# Designing a minibinder for an NfeD-like C-terminal domain-containing protein

The target is an NfeD-like C-terminal domain-containing protein from Nitrososphaerota.

Target sequence: MIVRVYFCREPEADLLIRNNSISFQALSTVYDLVWESEFKNVLNVGRIWLIFKEQRKPFGKPLRRKRTHDRISPGDIIEIGQDHYVVSDIGARRVTLSD

Starting binder sequence: SREVVEELLRMVDEFINVAENEEEYVFFNLAGLKRLKRLAAELDEETSRKFFEVFGRLDSSSKVRGDFVEVSQEVARELASELYELKKEVRRRQ

Backbone model:
């Protein structure tokens, strides 16, 4: 299972997520893929967010250099397999990838 | 104030959405919960009391893990259902 983390370049990521959904175009054009790894087991999204918030080198692997910020922030996206989650003030909530 | 209510309702919606994740355990950001509690404390006494009854059960049912609290999805969904009803009550009073 592949986990990907995307950092939003736009300060107003909530404008890109309507009706709990984000388009494939927005993900590919407004976000930077900053981290990717394959895992044998399904991971809890909350634990992934916790690690990315607390560790400079999550799971021992650094973020890609080309990014607009150093730490995962509200509006950023965690992808676990086919599922997508947006980070918010309270937690990481599921969103639908549409196109 | 109106700004307080709008922010409270937004944060309740985020809580509910996180609680609906299909995972055995759910993580909530501790700082976010503290902000939600501060907003709820600014409501009228009766409504605020109802919110804090829910928050009390969350606190007693969760574990602190770093900057997060971890709670079972079953408990999170139960509390989210109660917060949903409180959200409707707050809206009716606007």
């Amino acid at each position: 299972m592949i986990v990907r983390v995307y950092f939003c370049r736009e300060p107003e990521a909530d404008l890109l997520i309507r009706n709990n959904s984000i388009s494939f175009q927005a993900l590919s054009t407004v976000y930077d893929l900053v981290w990717e790894s394959e895992f044998k087991n399904v991971l809890n999204v909350g634990r992934i967010w916790l690690i990315f918030k607390e560790q400079r080198k999550p799971f021992g692997k650094p973020l890609r250099r080309k990014r607009t910020h150093d730490r995962i922030s509200p509006g950023d996206i965690i992808e676990i397999g086919q599922d997508h989650y947006v980070v918010s003030d309270i937690g990481a909530r599921r969103v639908t990838l549409s196109d | 104030s109106r700004e307080v209510v709008e922010e409270l309702l937004r944060m309740v919606d985020e809580f509910i959405n996180v609680a609906e994740n299909e995972e055995e355990y759910v993580f909530f950001n501790l700082a976010g919960l503290k902000r939600l509690k501060r907003l709820a404390a600014e409501l009228d006494e009766e409504t605020s009391r109802k919110f804090f009854e829910v928050f009390g059960r969350l606190d007693s049912s969760s574990k602190v893990r770093g900057d997060f609290v971890e709670v079972s999805q079953e408990v999170a969904r139960e509390l989210a259902s109660e917060l949903y009803e409180l959200k409707k009550e707050v809206r009716r009073r606007q």

All structures and outcomes here are computed predictions, and none has been checked by experiment.

## The binder face around target Ile90

The first design gives the binder lysine in place of Val18 and glutamine in place of Phe28, and it ranks far worse than the start. Val18, in helix 1, rests against the target's Gly91 and Arg93, while Phe28, in strand 1, meets target Ile90. The mutant cannot be placed reliably on the target. Losing nonpolar packing is a likely cause, though either mutation could be responsible.

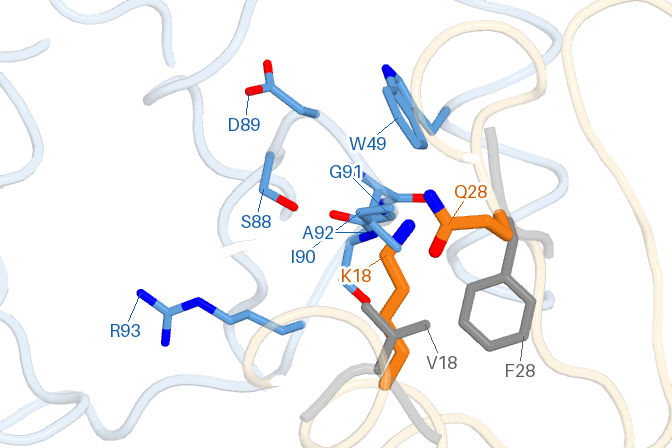
Lysine in place of Val18 and glutamine in place of Phe28, overlaid on the earlier pose near target Ile90, Gly91 and Arg93, with old side chains gray, new ones orange and target residues blue. The close-ups each come from a single predicted structure, whose polar contacts are dashed; the discussion ignores those that don't recur across predictions.

Proline in place of Leu33 and aspartate in place of Leu36 are predicted to impair binding severely. Both leucines lie in helix 2, where Leu36 leans on target Ile90 and Leu33 grazes it. Again no dependable pose emerges. Proline tends to break helices and aspartate is costly to bury, so the binder's own fold may suffer.

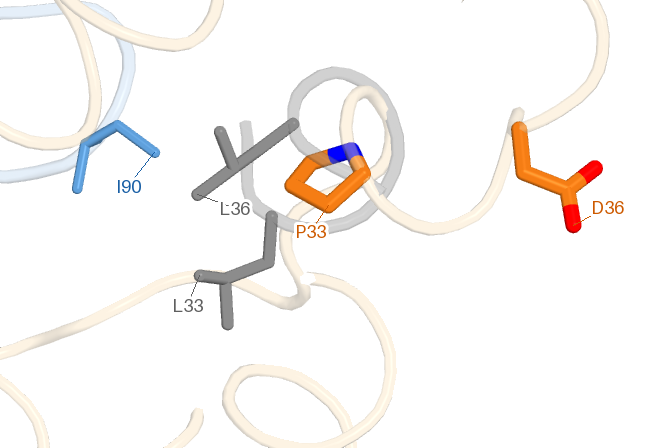
Proline in place of Leu33 and aspartate in place of Leu36, overlaid on the earlier pose beside target Ile90.

## Helix 1, its adjoining loop and the strands

With asparagine in place of Glu14, tryptophan in place of Asn21 and leucine in place of Glu23, the design ranks far worse than the start. Position 14 trades a salt bridge to target Arg93 and a hydrogen bond to target Ser88 for a hydrogen bond to target Asp89. In the loop, Trp21 still lies against target Tyr85, but the hydrogen bonds to the target backbone at Ala92 and Arg94 disappear. Leu23 likewise drops the bond to the backbone of target Val45. Binder Arg10 also loses its salt bridge to target Asp89, so the damage may be cumulative.

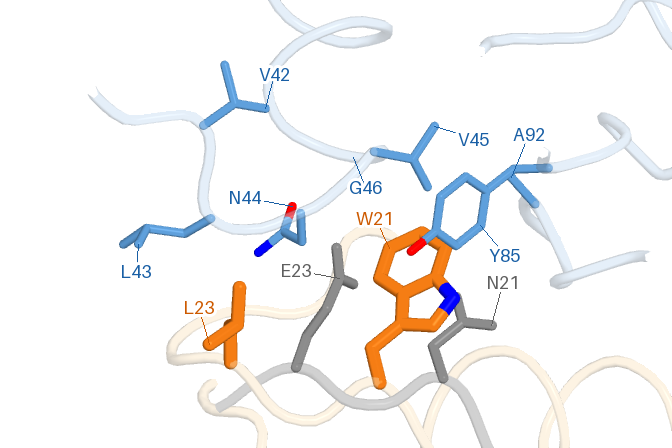
Tryptophan in place of Asn21 and leucine in place of Glu23, with target Asn44, Val45, Tyr85 and Ala92.

Lysine in place of Asn17, leucine in place of Phe27 and valine in place of Arg65 give a design that ranks better. Arg65, in strand 2, sits close to the similarly charged target Arg47. Valine removes that charge, and binder Glu70 gains a salt bridge to the same arginine, a plausible source of the improvement. The other changes look less helpful: Lys17 brings positive charge beside target Arg93, and Leu27 keeps the contact with target Gly46 while losing the target's Asn44, Arg47 and Leu50. All three mutations are carried forward in the best design so far.

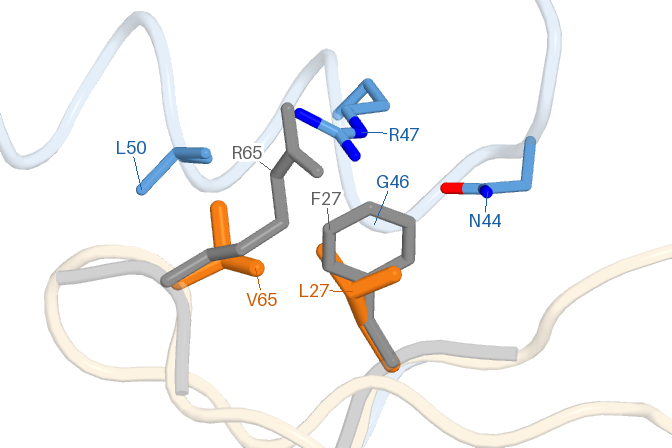
Leucine in place of Phe27 and valine in place of Arg65, with target Asn44, Gly46, Arg47 and Leu50.

The next design has phenylalanine in place of Met11, proline in place of Asn21 and arginine in place of Glu23, and ranks much worse. Phe11 preserves the contact with target Ile90 and also reaches target Asp89. Pro21, which has no hydrogen bond donor, loses steady contact with the target, and Arg23 only skims the area where glutamate bonds to the backbone of target Val45. Proline may also distort the loop, but its effect is not isolated.

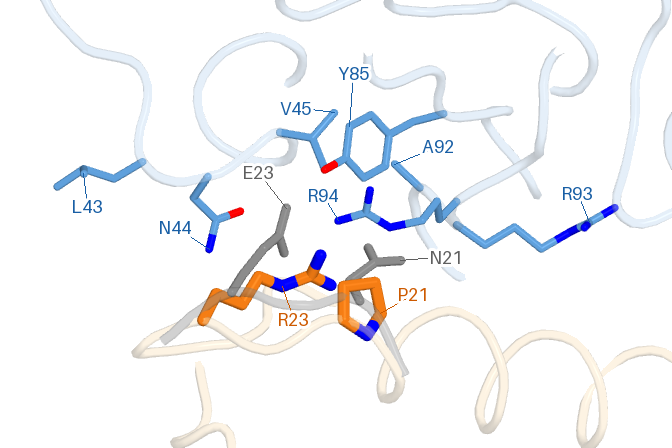
Proline in place of Asn21 and arginine in place of Glu23, with target Val45, Tyr85, Ala92 and Arg94.

Aspartate in place of Asn29 and alanine in place of Phe68 are predicted to improve binding greatly, and both join the best design so far. In strand 1, Asp29 behaves like asparagine, touching the target's Trp49 and Ile90 and making a backbone-to-backbone hydrogen bond with the latter. In strand 3, Ala68 keeps the contacts with target Trp49 and Leu50 but no longer reaches target Lys53.

Elsewhere, binder Lys17 gains a hydrogen bond to target Asn20, and binder Val18 and Glu23 settle against target Ile90 and Val45 respectively, while binder Leu36 loses its packing. Removing a bulky ring may let the whole binder seat better, although the contacts alone do not explain so large a gain.

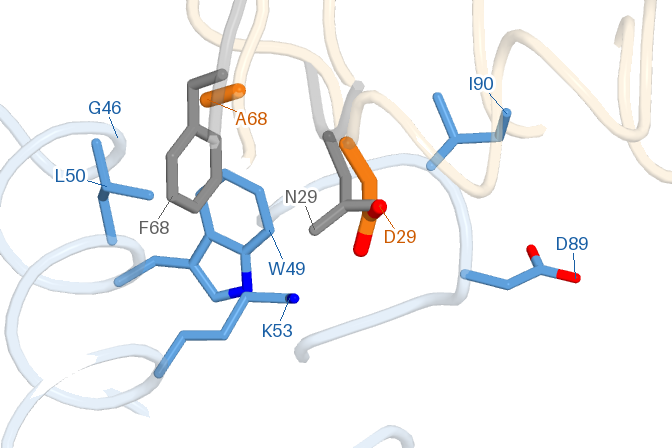
Aspartate in place of Asn29 and alanine in place of Phe68, with target Trp49, Leu50, Lys53 and Ile90.

Asparagine in place of Glu22 and lysine in place of Leu33 leave the ranking about the same and are not kept. Glu22, in the loop, only brushes target Arg94, as Leu33 does target Ile90. Neither replacement holds a steady contact, and binder Leu36 returns to target Ile90. Such marginal positions probably have little interface to lose.

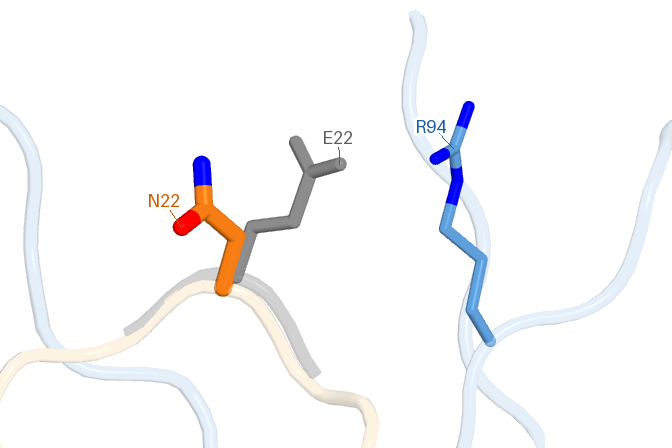
Asparagine in place of Glu22, beside target Arg94.

A design with tyrosine in place of Phe15, serine in place of Asn21 and leucine in place of Glu23 ranks roughly level with the best design so far, which stays. Tyr15 touches target Ile90 more lightly than phenylalanine, Ser21 has no lasting contact, and Leu23 rests on target Asn44. The hydrogen bonds from positions 21 and 23 to the target backbone vanish, so their loss alone cannot explain the earlier setbacks in this loop. A new hydrogen bond from binder Tyr25 to target Arg47 may compensate, or serine may fit more easily than tryptophan or proline.

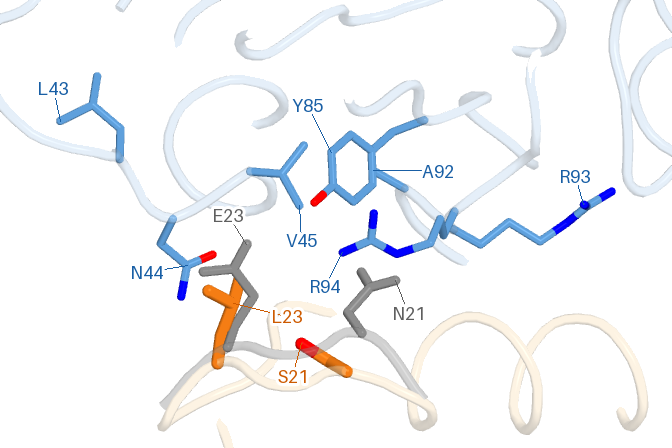
Serine in place of Asn21 and leucine in place of Glu23, with target Asn44, Val45, Tyr85 and Ala92.

## The surface around target Asn44 and Arg47

Proline in place of Tyr25 and phenylalanine in place of Leu27 make little difference to predicted binding and are set aside. Pro25 loses tyrosine's packing against target Asn44 and Arg47 but keeps the backbone hydrogen bond to that asparagine. Phe27 covers the same patch as leucine and adds target Asn44. Binder Glu70 loses its salt bridge to target Arg47, which suggests that this pairing is dispensable here.

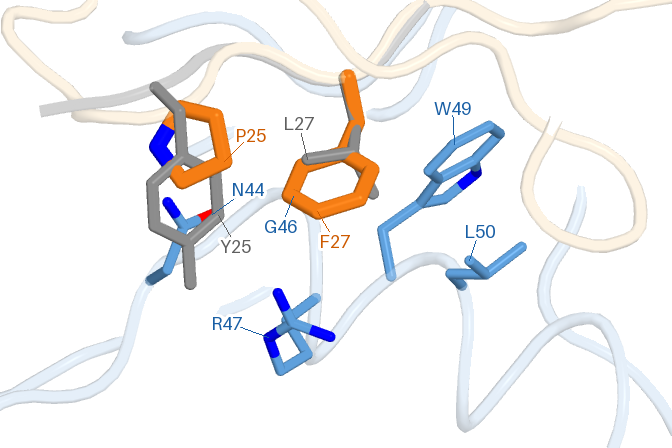
Proline in place of Tyr25 and phenylalanine in place of Leu27, with target Asn44, Arg47, Trp49 and Leu50.

With asparagine in place of Lys17, methionine in place of Glu23 and glutamine in place of Tyr25, the design ranks far worse. The binder adopts a different pose: Asn17 lies against target Asn41 rather than target Asn20 and Arg93, Met23 has no stable partner, and Gln25 bonds to the backbone of target Gly46. Changing several polar contacts together may leave too little to hold the original orientation.

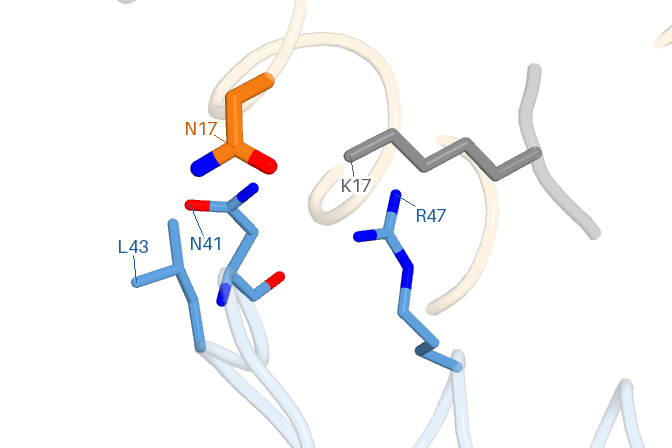
Asparagine in place of Lys17, with the old binder overlaid on the new pose near target Asn41, Leu43 and Arg47.

The ranking hardly moves for serine in place of Tyr25 and leucine in place of Glu70, and neither is retained. Ser25 gives up the ring's packing but preserves the backbone hydrogen bond to target Asn44, which needs no particular side chain. Leu70, in strand 3, merely grazes target Arg47, further evidence that the salt bridge is optional.

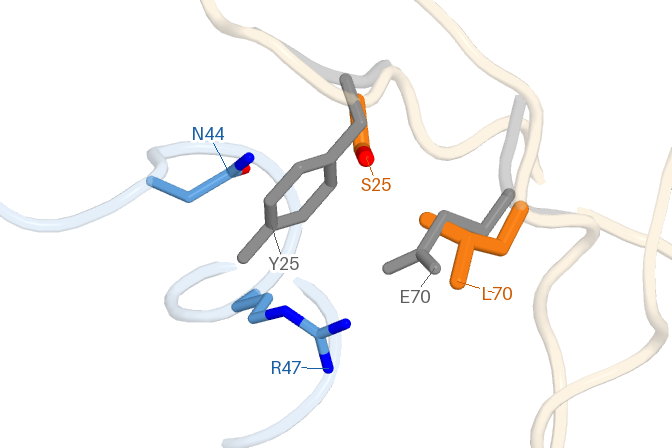
Serine in place of Tyr25 and leucine in place of Glu70, with target Asn44 and Arg47.

## The region spanning target Trp49 and Ile90

Asparagine in place of Asp29, arginine in place of Leu30 and arginine in place of Lys88 rank about the same, leaving the best design so far unchanged. Asn29 keeps aspartate's contacts and adds a hydrogen bond to the backbone of target Asp89, while binder Leu27 slips off target Trp49. Binder positions 30 and 88 have no consistent target contact before or after. A negative charge at position 29 appears unnecessary.

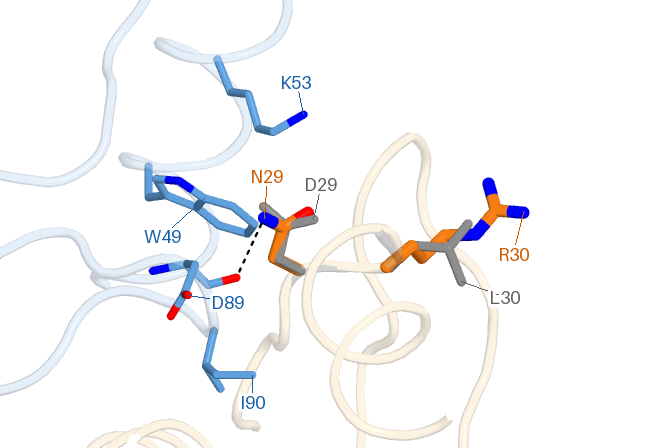
Asparagine in place of Asp29 and arginine in place of Leu30, with target Trp49, Asp89 and Ile90.

Glutamine in place of Phe15 and lysine in place of Asp67 are predicted to impair binding sharply. Phe15 sits against target Ile90, while the loop residue Asp67 forms a salt bridge with target Lys53 and a backbone hydrogen bond to target Glu54. The mutant has no trustworthy pose to inspect. Glutamine may weaken the nonpolar cluster, and lysine could repel target Lys53 even while relieving the like-charge pairing with target Glu54.

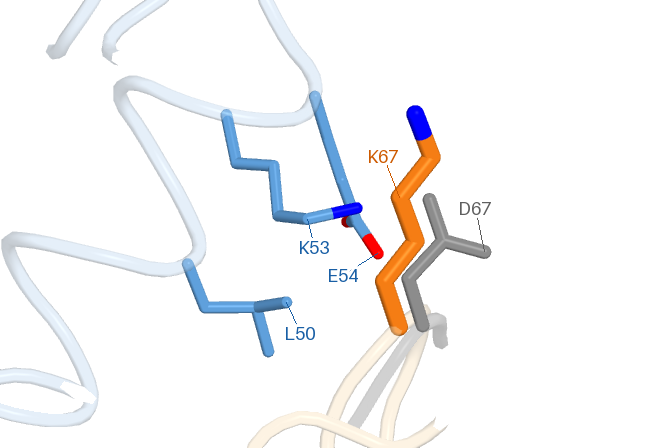
Lysine in place of Asp67, overlaid on the earlier pose near target Leu50, Lys53 and Glu54.

Lysine in place of Asp29 and valine in place of Ala68 produce a design that ranks much worse. Both positions keep their contacts, so the local picture offers no explanation. Farther away, binder Glu14 and Val18 lose their packing against target Ile90, and Glu14 also against target Ser88, though binder Leu33 moves onto the isoleucine. One or both larger side chains may change how helix 1 seats.

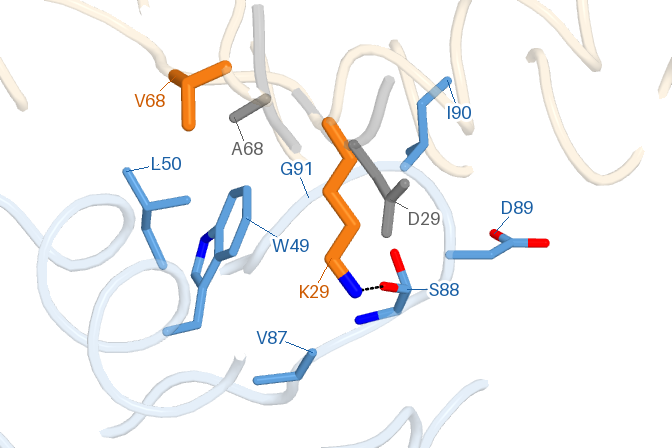
Lysine in place of Asp29 and valine in place of Ala68, with target Trp49, Leu50 and Ile90.

With asparagine in place of Asp29 and isoleucine in place of Val65, predicted binding is essentially unchanged, and the mutations are not adopted. Asn29 again bonds to the backbone of target Asp89, and Ile65 makes fuller contact with target Leu50. Those gains may be offset as binder Tyr25 loses packing against target Asn44 and Arg47, and binder Leu27 against target Trp49.

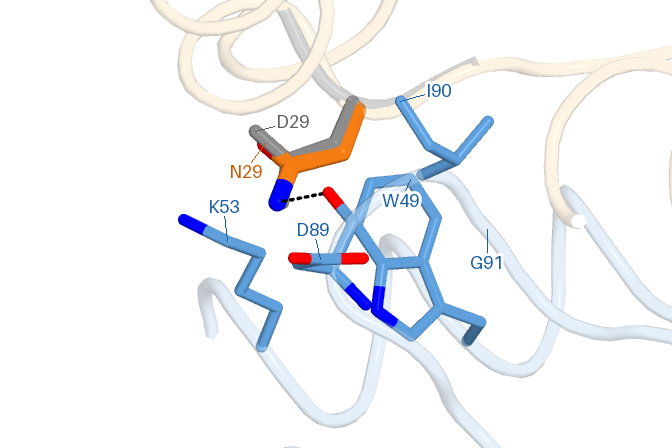
Asparagine in place of Asp29, with target Trp49, Asp89 and Ile90.

Aspartate in place of Phe28, histidine in place of Leu33 and tryptophan in place of Glu70 rank far worse. The pose shifts, with Asp28 leaving target Ile90 to brush target Arg47, and neither His33 nor Trp70 holding a contact. Positions 33 and 70 lose their contacts harmlessly in other designs, so suspicion falls on exchanging the nonpolar ring of Phe28 for a charge.

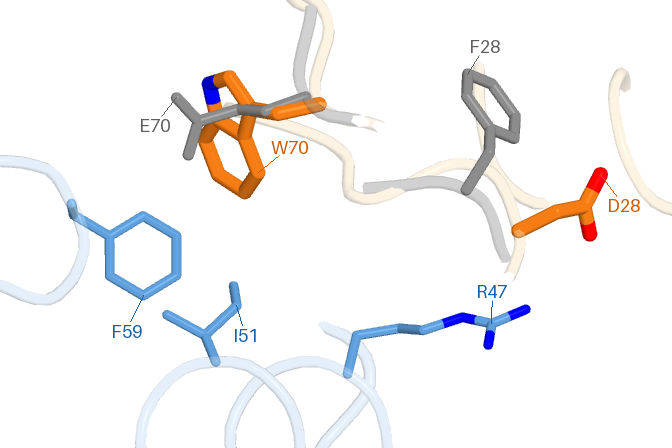
Aspartate in place of Phe28 and tryptophan in place of Glu70, with the old binder overlaid on the new pose near target Arg47, Ile51 and Phe59.

## Helix 1 beside target Asp89 and Arg93

Arginine in place of Met11 and methionine in place of Lys17 rank on a par with the best design so far and are not carried forward. Arg11 exchanges contact with target Ile90 for a salt bridge to target Asp89. Met17 stays against target Arg93 without the like charge, but gives up the hydrogen bond to target Asn20. The gains and losses seem to balance.

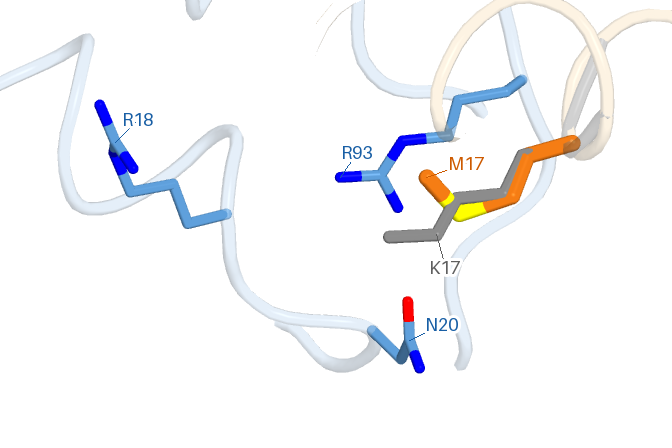
Methionine in place of Lys17, with target Arg18, Asn20 and Arg93.

## The whole interface

The best design overall is the sixth, which ranks far better than the start and has a confidently predicted interface. It carries lysine in place of Asn17, leucine in place of Phe27, aspartate in place of Asn29, valine in place of Arg65 and alanine in place of Phe68.

Final binder sequence: SREVVEELLRMVDEFIKVAENEEEYVLFDLAGLKRLKRLAAELDEETSRKFFEVFGRLDSSSKVVGDAVEVSQEVARELASELYELKKEVRRRQ

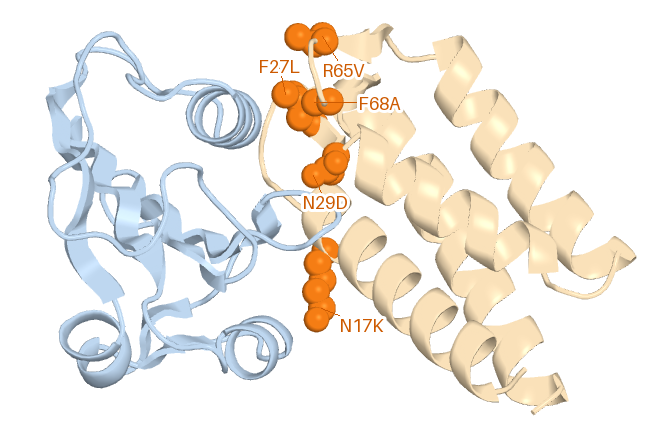
The final complex, with the target pale blue, the binder pale orange and side chains that differ from the start as orange spheres.

The predictions favor a nonpolar cradle for target Ile90, built from binder Phe15, Val18 and Phe28, with Leu36 nearby. Tyrosine is tolerated at 15, but every design that puts glutamine or a charge at one of these positions ranks far worse, always alongside other mutations. Next to this cradle, the favored designs keep Glu14 paired with target Ser88 and Arg93, and aspartate or asparagine at 29, whose backbone bonds to target Ile90.

Along the target helix bearing Arg47, Trp49 and Leu50, the predictions favor a binder with leucine or phenylalanine at 27, valine or isoleucine at 65, aspartate at 67 and alanine at 68. Since restoring Asn29 costs little, the small side chain at 68 is the likelier source of the largest gain, though it is never tested alone.

Binder positions 11, 17, 22, 25, 33 and 70 each accept some change, and the loop tolerates Ser21 with Leu23. Judging from combined mutations, the choices to avoid are tryptophan or proline at 21, proline in helix 2, positive charge at 29, 65 or 67, extra bulk at 68 and, above all, strongly polar side chains in the cradle around target Ile90.